User: The target is magnesium-dependent phosphatase 1, and my starting design is a 63-residue minibinder.

Target sequence: MESGHGPKPKLVVFDLDYTLWPFWVDTHFTPPFHKDSDGNVLDSRQAKILLYPDSKDILKQLNADGYTIAVASRTSCTAEANNLLEKFDLNKYISHKQIYPGCKKNHFSKFHATTGIKYEDMIFFDDEYRNVSDVSEKGVTCIFVEHGINWKEIKDGFNKFQRNRNRP

Starting binder: MLDLIRRYMERFRRFNPGKSFEEMREEAERILEHLYRRGEINEAELAEARRELEAEYRRQAAQ

Predicted starting complex, target first:
């Protein structure tokens, strides 16, 4: 990524709804989901489903750069969210998933328990202030993203992570 | 409450340009239902928000 100096996050965590894709899985589309012959991801009513423009390239590049990537989502539509990750061919970039209702402190406790990665070595991108606030309390560097993930948010987020790790 | 709904409506419009008045009204209702389902607003808040949105849409339709 942009900074070649200083500590880098050992776990990069993304919310799903309105972070990787501009919709709520439980609201805007009707399962089941499928791909057509042109590779478009569609719902049962043939509505085309899209990621934010940079989402896939960001996950691909972070994976290629050796970062460990996780997703954390509060959706009750766990099967549907996993189905979309599969249809968009994102699973090859994602090492850990926590997708179920409830406070994301629980999601992050599970990441810590399963990976051994310290909270201060994690970075988290989410579109909801409540999630950012809750997870920040655990010591995770959290980035509020209002308009979905993009390269600017990644650059700014990693800079914030480095500032947090360099604090006296 | 209405500030939160306005922010969600703005995000929807940004990625869904050209939606009709009726389609935007439908999205506002979907946002309210989503917020209620997640426990971010209670039943009283939902009812109040619905009433306020209906009044706003009636004013716009009278134009």
């Amino acid at each position: 990524m942009e900074s070649g100096h200083g500590p880098k996050p050992k776990l990069v965590v993304f919310d799903l709804d309105y972070t990787l894709w501009p919709f709520w899985v439980d609201t805007h589309f009707t399962p089941p989901f499928h791909k057509d012959s042109d590779g478009n991801v569609l719902d049962s009513r043939q509505a085309k489903i899209l990621l934010y423009p940079d989402s896939k390239d960001i996950l691909k590049q972070l994976n290629a750069d050796g970062y460990t990537i996780a997703v954390a989502s509060r959706t009750s539509c766990t099967a549907e969210a996993n189905n979309l990750l599969e249809k968009f061919d994102l699973n090859k970039y994602i090492s850990h998933k926590q997708i179920y209702p409830g406070c994301k402190k629980n999601h992050f406790s599970k990441f810590h328990a399963t990976t051994g990665i310290k909270y201060e070595d994690m970075i988290f991108f989410d579109d909801e202030y409540r999630n950012v606030s809750d997870v920040s309390e655990k010591g995770v560097t959290c980035i509020f993203v209002e308009h979905g993930i993009n390269w600017k948010e990644i650059k700014d987020g990693f800079n914030k992570f480095q500032r947090n790790r360099n604090r006296p | 409450m209405l500030d939160l709904i306005r922010r969600y409506m703005e995000r929807f419009r940004r990625f869904n340009p050209g939606k009709s008045f009726e389609e935007m009204r439908e999205e506002a209702e979907r946002i309210l239902e989503h917020l209620y389902r997640r426990g971010e607003i209670n039943e009283a808040e939902l009812a109040e928000a619905r009433r306020e949105l209906e009044a706003e849409y009636r004013r716009q339709a009278a134009q």

What is the site like?

Expert: It is mostly loops. The target's Y18, P22, F23, W24, H28 and F29 offer rings to pack against, while D26, T27, D127 and H147 offer polar partners. The binder faces them with its first two helices. All structures and outcomes here are computed, and none is confirmed by experiment.

User: Is predicted binding preserved, improved or reduced by E27Q in the binder?

Expert: Improved. The glutamate in helix 2 already packs against the target's H28 and hydrogen-bonds to it. Glutamine does both and also bonds to the H28 backbone, perhaps because an amide can donate hydrogen bonds as well as accept them. Elsewhere, binder F12 gains packing on target F23 and F29, and binder N16 bonds to the backbone of target P22. This becomes the best design so far, and each new variant builds on whichever design holds that place.

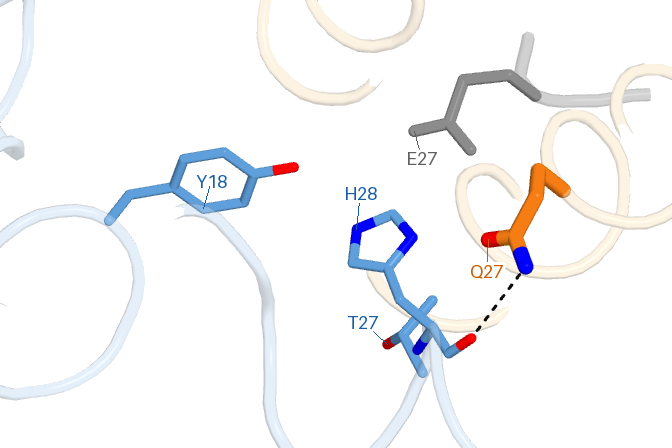
Binder mutation E27Q near target Y18, T27 and H28, with the old side chain gray, the new one orange and target residues blue. Dashes in these pictures mark polar contacts in a single prediction; only those that persist from model to model count as bonds in the text.

User: Does the model favour or disfavour complex formation with R38V?

Expert: It strongly disfavours it. This helix 2 arginine forms a salt bridge with target E128, though it also lies near the like charges of target R74 and R130. Valine would remove both attraction and repulsion, but the variant has no reliable pose to show which matters. R38 stays.

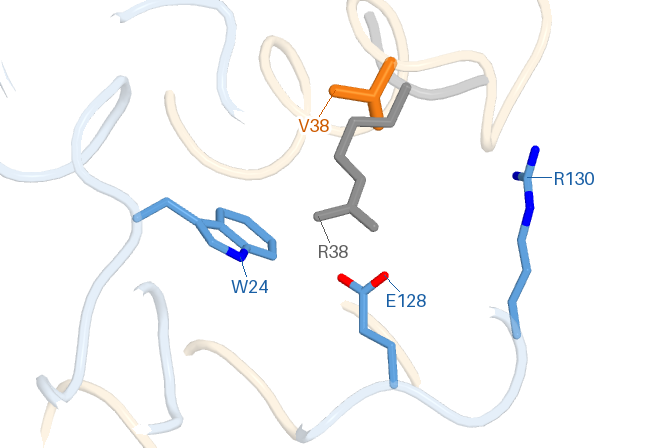
R38V on the binder, with target W24, E128 and R130.

User: Is F15Y expected to strengthen binding?

Expert: No, predicted binding gets weaker. Either ring at this helix 1 position packs against target P22, Y52 and P53, but with tyrosine, binder N16 loses its bond to the P22 backbone. The added hydroxyl may nudge a snug fit out of place, so phenylalanine remains.

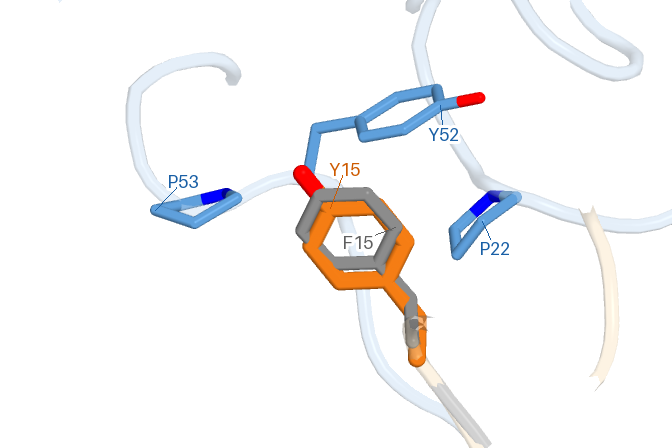
F15Y beside the target's P22, Y52 and P53.

User: I'm planning to introduce F12Y. What happens to binding?

Expert: Predicted binding decreases sharply. F12, in helix 1, rests against target F23, H28 and F29, and with tyrosine the complex cannot be placed confidently. That aromatic cluster may have neither room nor a partner for a hydroxyl. The mutation is dropped.

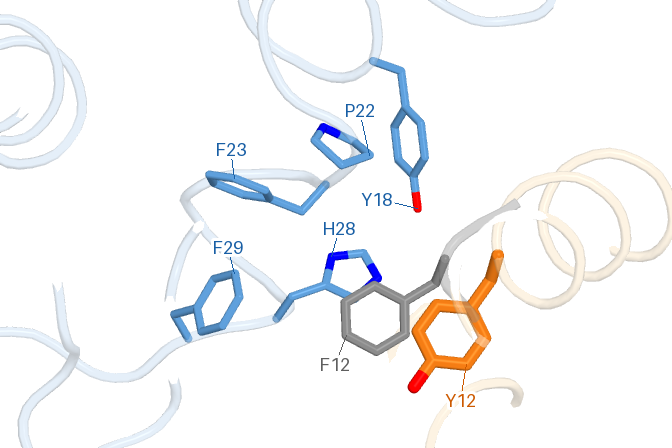
F12Y among target residues Y18, P22, F23, H28 and F29.

User: Would you label R38G a gain, a loss or neutral for binding?

Expert: A large predicted loss, with no dependable pose. Glycine can destabilise a helix, but valine fares badly here too, so the likelier shared cause is losing the long, charged side chain that reaches target E128. Arginine is kept.

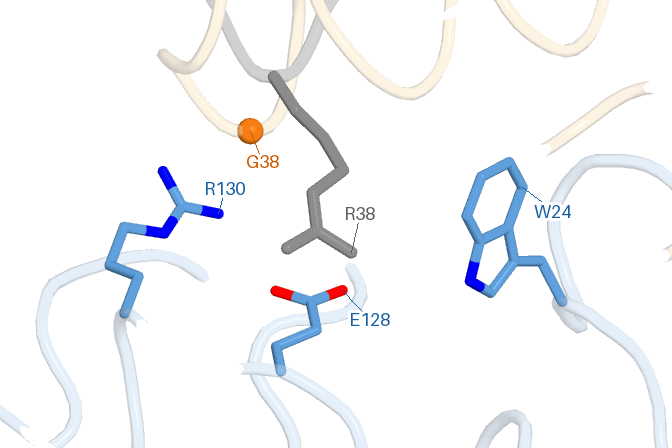
R38G shown with the target's W24, E128 and R130.

User: Rate H34R as positive, negative or null for affinity.

Expert: Strongly positive, by prediction. The histidine in helix 2 packs on target W24 and hydrogen-bonds to D26 and T27. Arginine keeps the W24 packing and the T27 bond, adds packing on T27, and forms a salt bridge with D26. Its long stem and charged tip seem well matched to an aromatic ring beside an acid.

Binder R30 also gains packing on target H28, and binder R37 bonds to the backbone of target D26. Binder E40 no longer sits near the like charge of target E128. Binder R38 loses its bridge to E128, so that pairing is evidently dispensable here. The best design so far now carries E27Q and H34R.

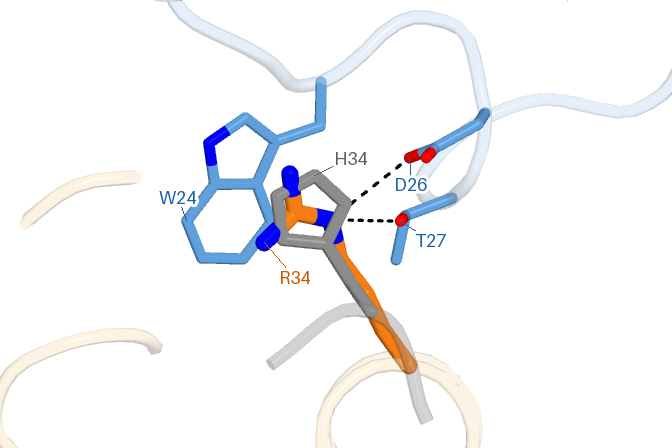
H34R next to target W24, D26 and T27.

User: Does Y8W preserve, improve or reduce binding?

Expert: It greatly reduces predicted binding. The tyrosine in helix 1 packs on target W24, and the tryptophan variant yields no trustworthy pose. The larger ring may be hard to accommodate in this particular sequence, though no contacts confirm that. It is not carried forward.

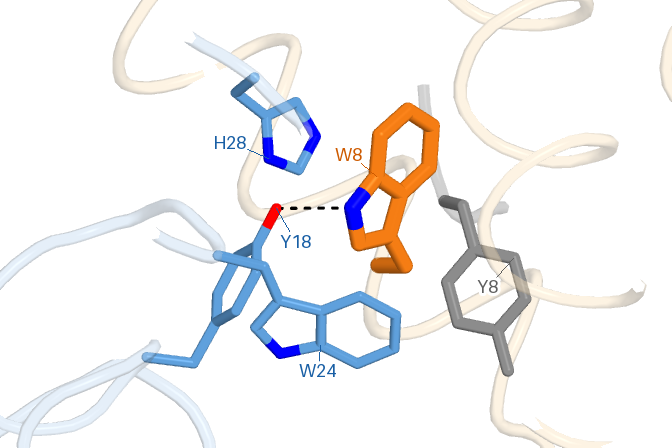
Y8W with the target's Y18, W24 and H28.

User: Is complex formation favoured or disfavoured by R6K?

Expert: Neither; it is predicted to be about the same. Both side chains are positive, and neither makes steady contact with the target from this spot in helix 1. The design keeps R6.

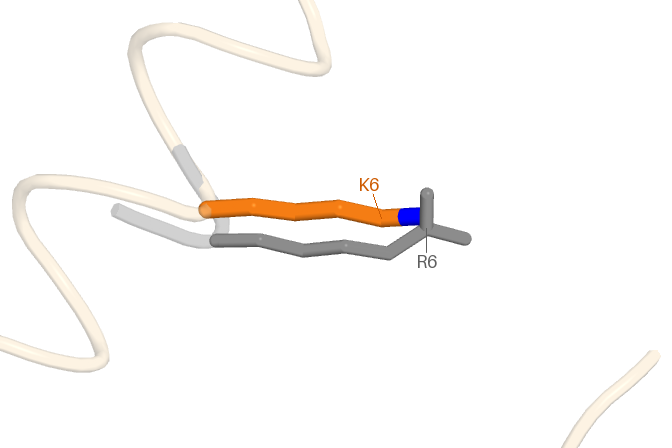
R6K on the binder, with no target residue close enough to draw.

User: Does F15V strengthen binding?

Expert: No, modelled binding gets much weaker. Valine still touches target P22 and Y52, but trades P53 for L50. Although binder Y8 gains packing on target Y18, binder N16, Q27 and R37 lose hydrogen bonds to target P22, H28 and D26, respectively. Taken with the tyrosine result, this suggests the patch suits phenylalanine's size and shape, so F15 stays.

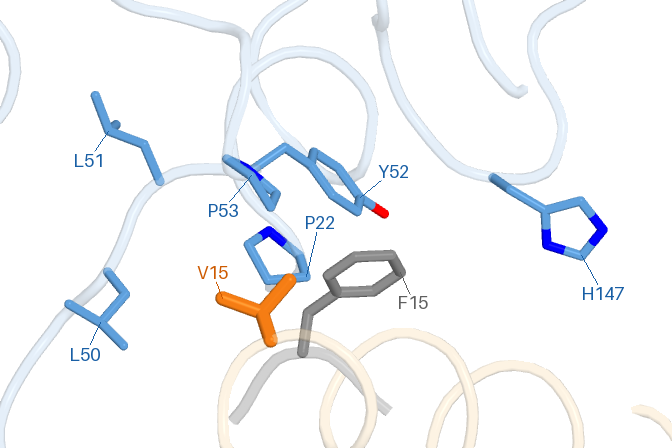
F15V amid target P22, L50, L51, Y52, P53 and H147.

User: What happens to binding if I introduce R37F?

Expert: It is expected to fall steeply. From helix 2, R37 forms a salt bridge with target D26 and bonds to its backbone. A phenyl ring can do neither, which probably explains why the variant finds no convincing pose. Arginine remains.

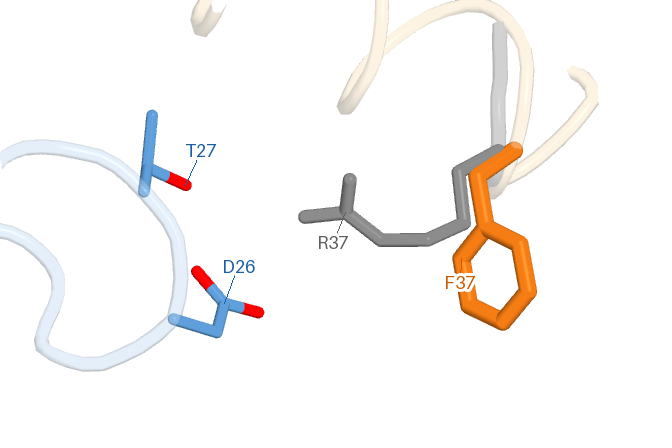
R37F laid onto the earlier design's pose, beside target D26 and T27.

User: Label Y8W together with N16F as gain, loss or neutral.

Expert: Loss, and a large one in the prediction. W8 packs on target Y18 as well as W24. In the binder's loop, F16 gives up asparagine's bond to the backbone of target P22 and packs on P22, F23, F29, I49 and L50. Binder R38 regains its bridge to target E128, along with a like charge nearby in R74.

Meanwhile, binder R11 loses its salt bridge to target D127, binder R14 its bond to target H147, and binder F15 its packing on target P53. The new packing may displace helix 1. Y8W already fares poorly alone, so N16F cannot simply take the blame. Neither is adopted.

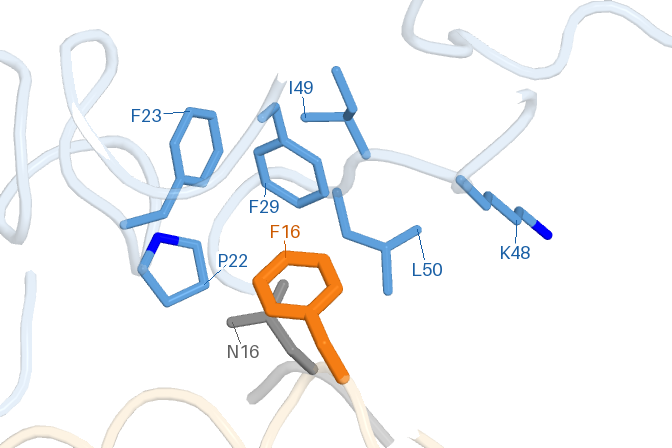
N16F, one of this variant's mutations, with target P22, F23, F29, K48, I49 and L50.

User: Is R11A positive, negative or null for affinity?

Expert: Very negative, most likely. R11 in helix 1 packs on target Y18 and pairs with D127, whereas alanine keeps only the packing. Binder R7 takes over the salt bridge and binder Y8 reaches Y18, yet binder R14, N16 and R30 lose contacts with target H147, P22 and H28, respectively. Where the charge comes from seems to matter, and R11 is retained.

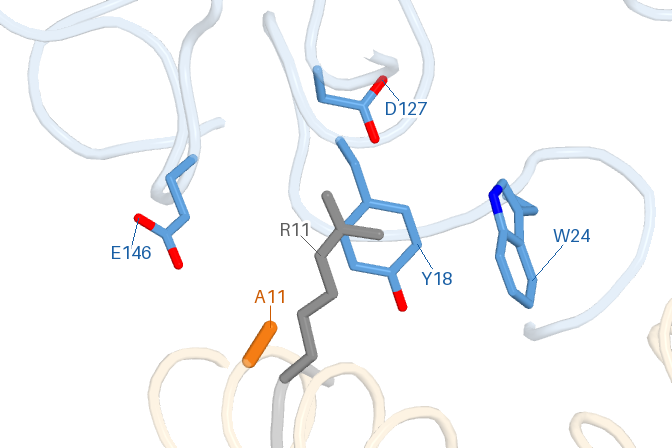
R11A near the target's Y18, W24, D127 and E146.

User: Is binding preserved, improved or reduced following Q27I?

Expert: Much reduced, according to the model. Isoleucine only grazes target H28 and cannot make glutamine's hydrogen bonds. Binder R30 and I31 also lose their packing on H28, and binder R34 its bond to target T27. A polar side chain here appears to help seat helix 2, so Q27 stays.

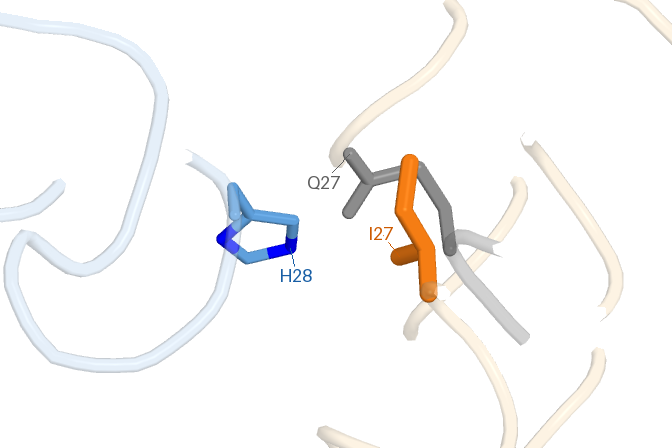
Q27I facing target H28.

User: Does R14F favour or disfavour the complex?

Expert: The prediction heavily disfavours it. R14, in helix 1, hydrogen-bonds to target H147. Phenylalanine cannot, and the variant's placement is uncertain. The position may need a polar group with enough reach, and it remains arginine.

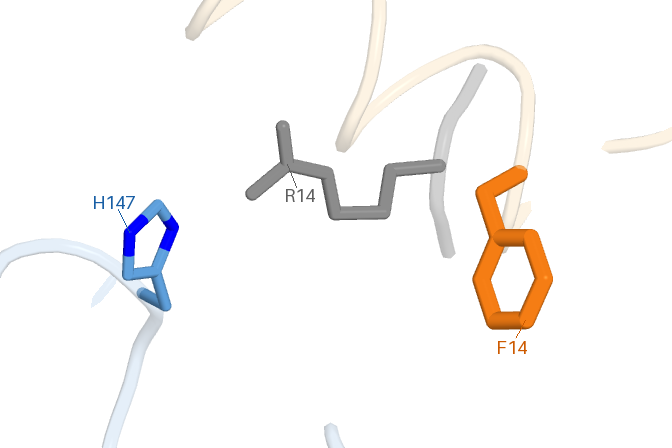
R14F alongside the target's H147.

User: Would R30Y strengthen binding?

Expert: No, computed binding is far weaker, with no credible pose. From helix 2, R30 packs on target T27 and H28 and bonds to T30 and the T27 backbone, despite the like charge of target R45 nearby. A rigid ring probably cannot follow this loop as flexible arginine does. R30 is kept.

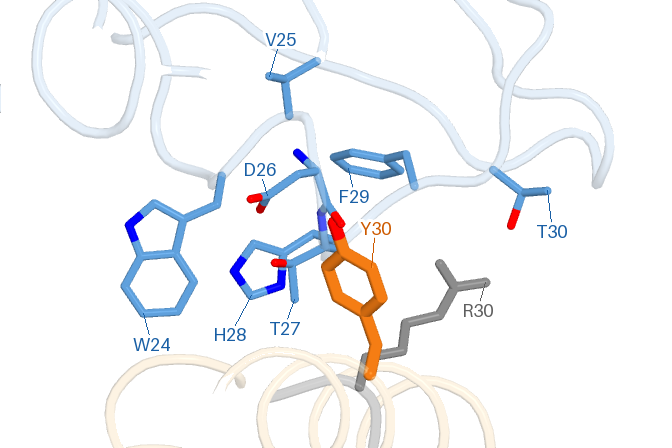
R30Y superimposed on the earlier design's pose, with the target stretch from W24 to T30.

User: I'm planning to combine Y8W with L35F. What happens to binding?

Expert: Predicted binding increases. W8 packs on both Y18 and W24 of the target, where tyrosine reaches only W24. Position 35, in helix 2, has no steady target contact as either leucine or phenylalanine.

Since Y8W alone does far worse in the same background, L35F makes the difference when tryptophan is present. The contacts don't explain how, though it might alter packing within the binder. L35F is untested alone, and both mutations enter the best design so far.

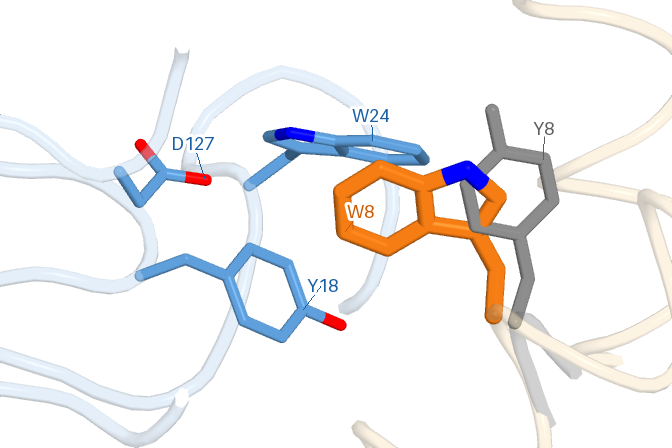
Y8W, one of this variant's mutations, with target Y18, W24 and D127.

User: Is W8L with R14N a gain, a loss or neutral?

Expert: A heavy predicted loss, without a reliable pose. Leucine offers less surface than tryptophan for target Y18 and W24, and asparagine may be too short to reach target H147. Either or both could be responsible, and neither is kept.

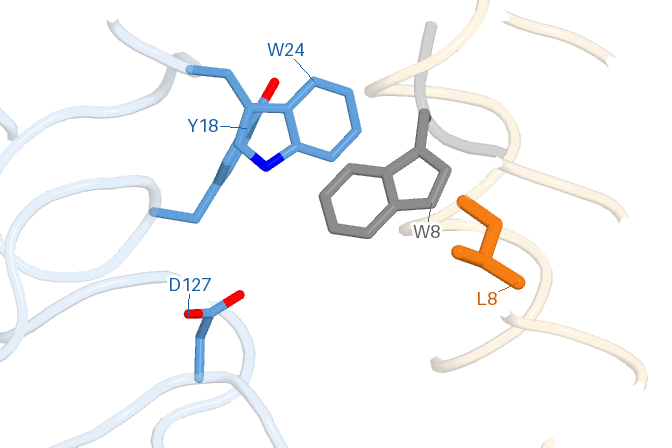
W8L, one of this variant's mutations, near target Y18, W24 and D127.

User: Which design is best overall?

Expert: The one carrying Y8W, E27Q, H34R and L35F. It is predicted to bind far better than the start, with a confidently modelled interface.

Final binder: MLDLIRRWMERFRRFNPGKSFEEMREQAERILERFYRRGEINEAELAEARRELEAEYRRQAAQ

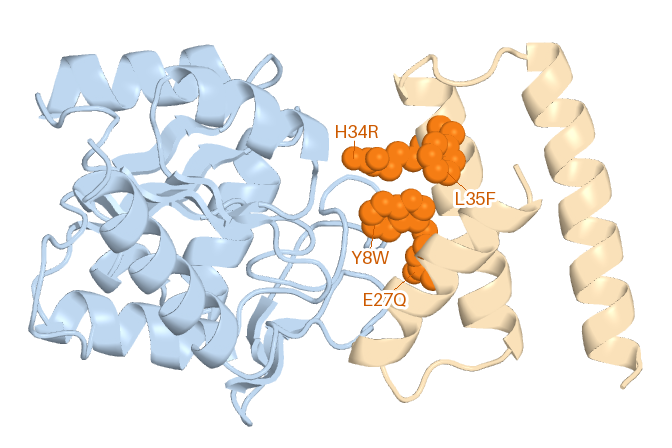
The whole final complex, with the target pale blue, the binder pale orange and side chains that differ from the start as orange spheres.

User: What does this target want from a binder?

Expert: On helix 1, the predictions favour phenylalanine at 12, against target F23, H28 and F29, and at 15, against target P22, Y52 and P53. Position 8 suits an aromatic ring on target W24, with tryptophan paying off only alongside binder F35. Arginines at 11 and 14 reach target D127 and H147, and the binder's loop residue N16 bonds to the target's P22 backbone.

On helix 2, they favour glutamine at 27 for target H28, and arginines at 30, 34 and 37 along the target loop bearing D26 and T27. Arginine is also the safest choice at 38, although its contacts don't show why.

They disfavour adding hydroxyls at 12 or 15, shrinking 11, 15 or 38, and replacing the polar side chains at 14, 27, 30 or 37 with hydrophobic or aromatic ones. Extra packing that costs existing salt bridges and hydrogen bonds looks like a poor trade.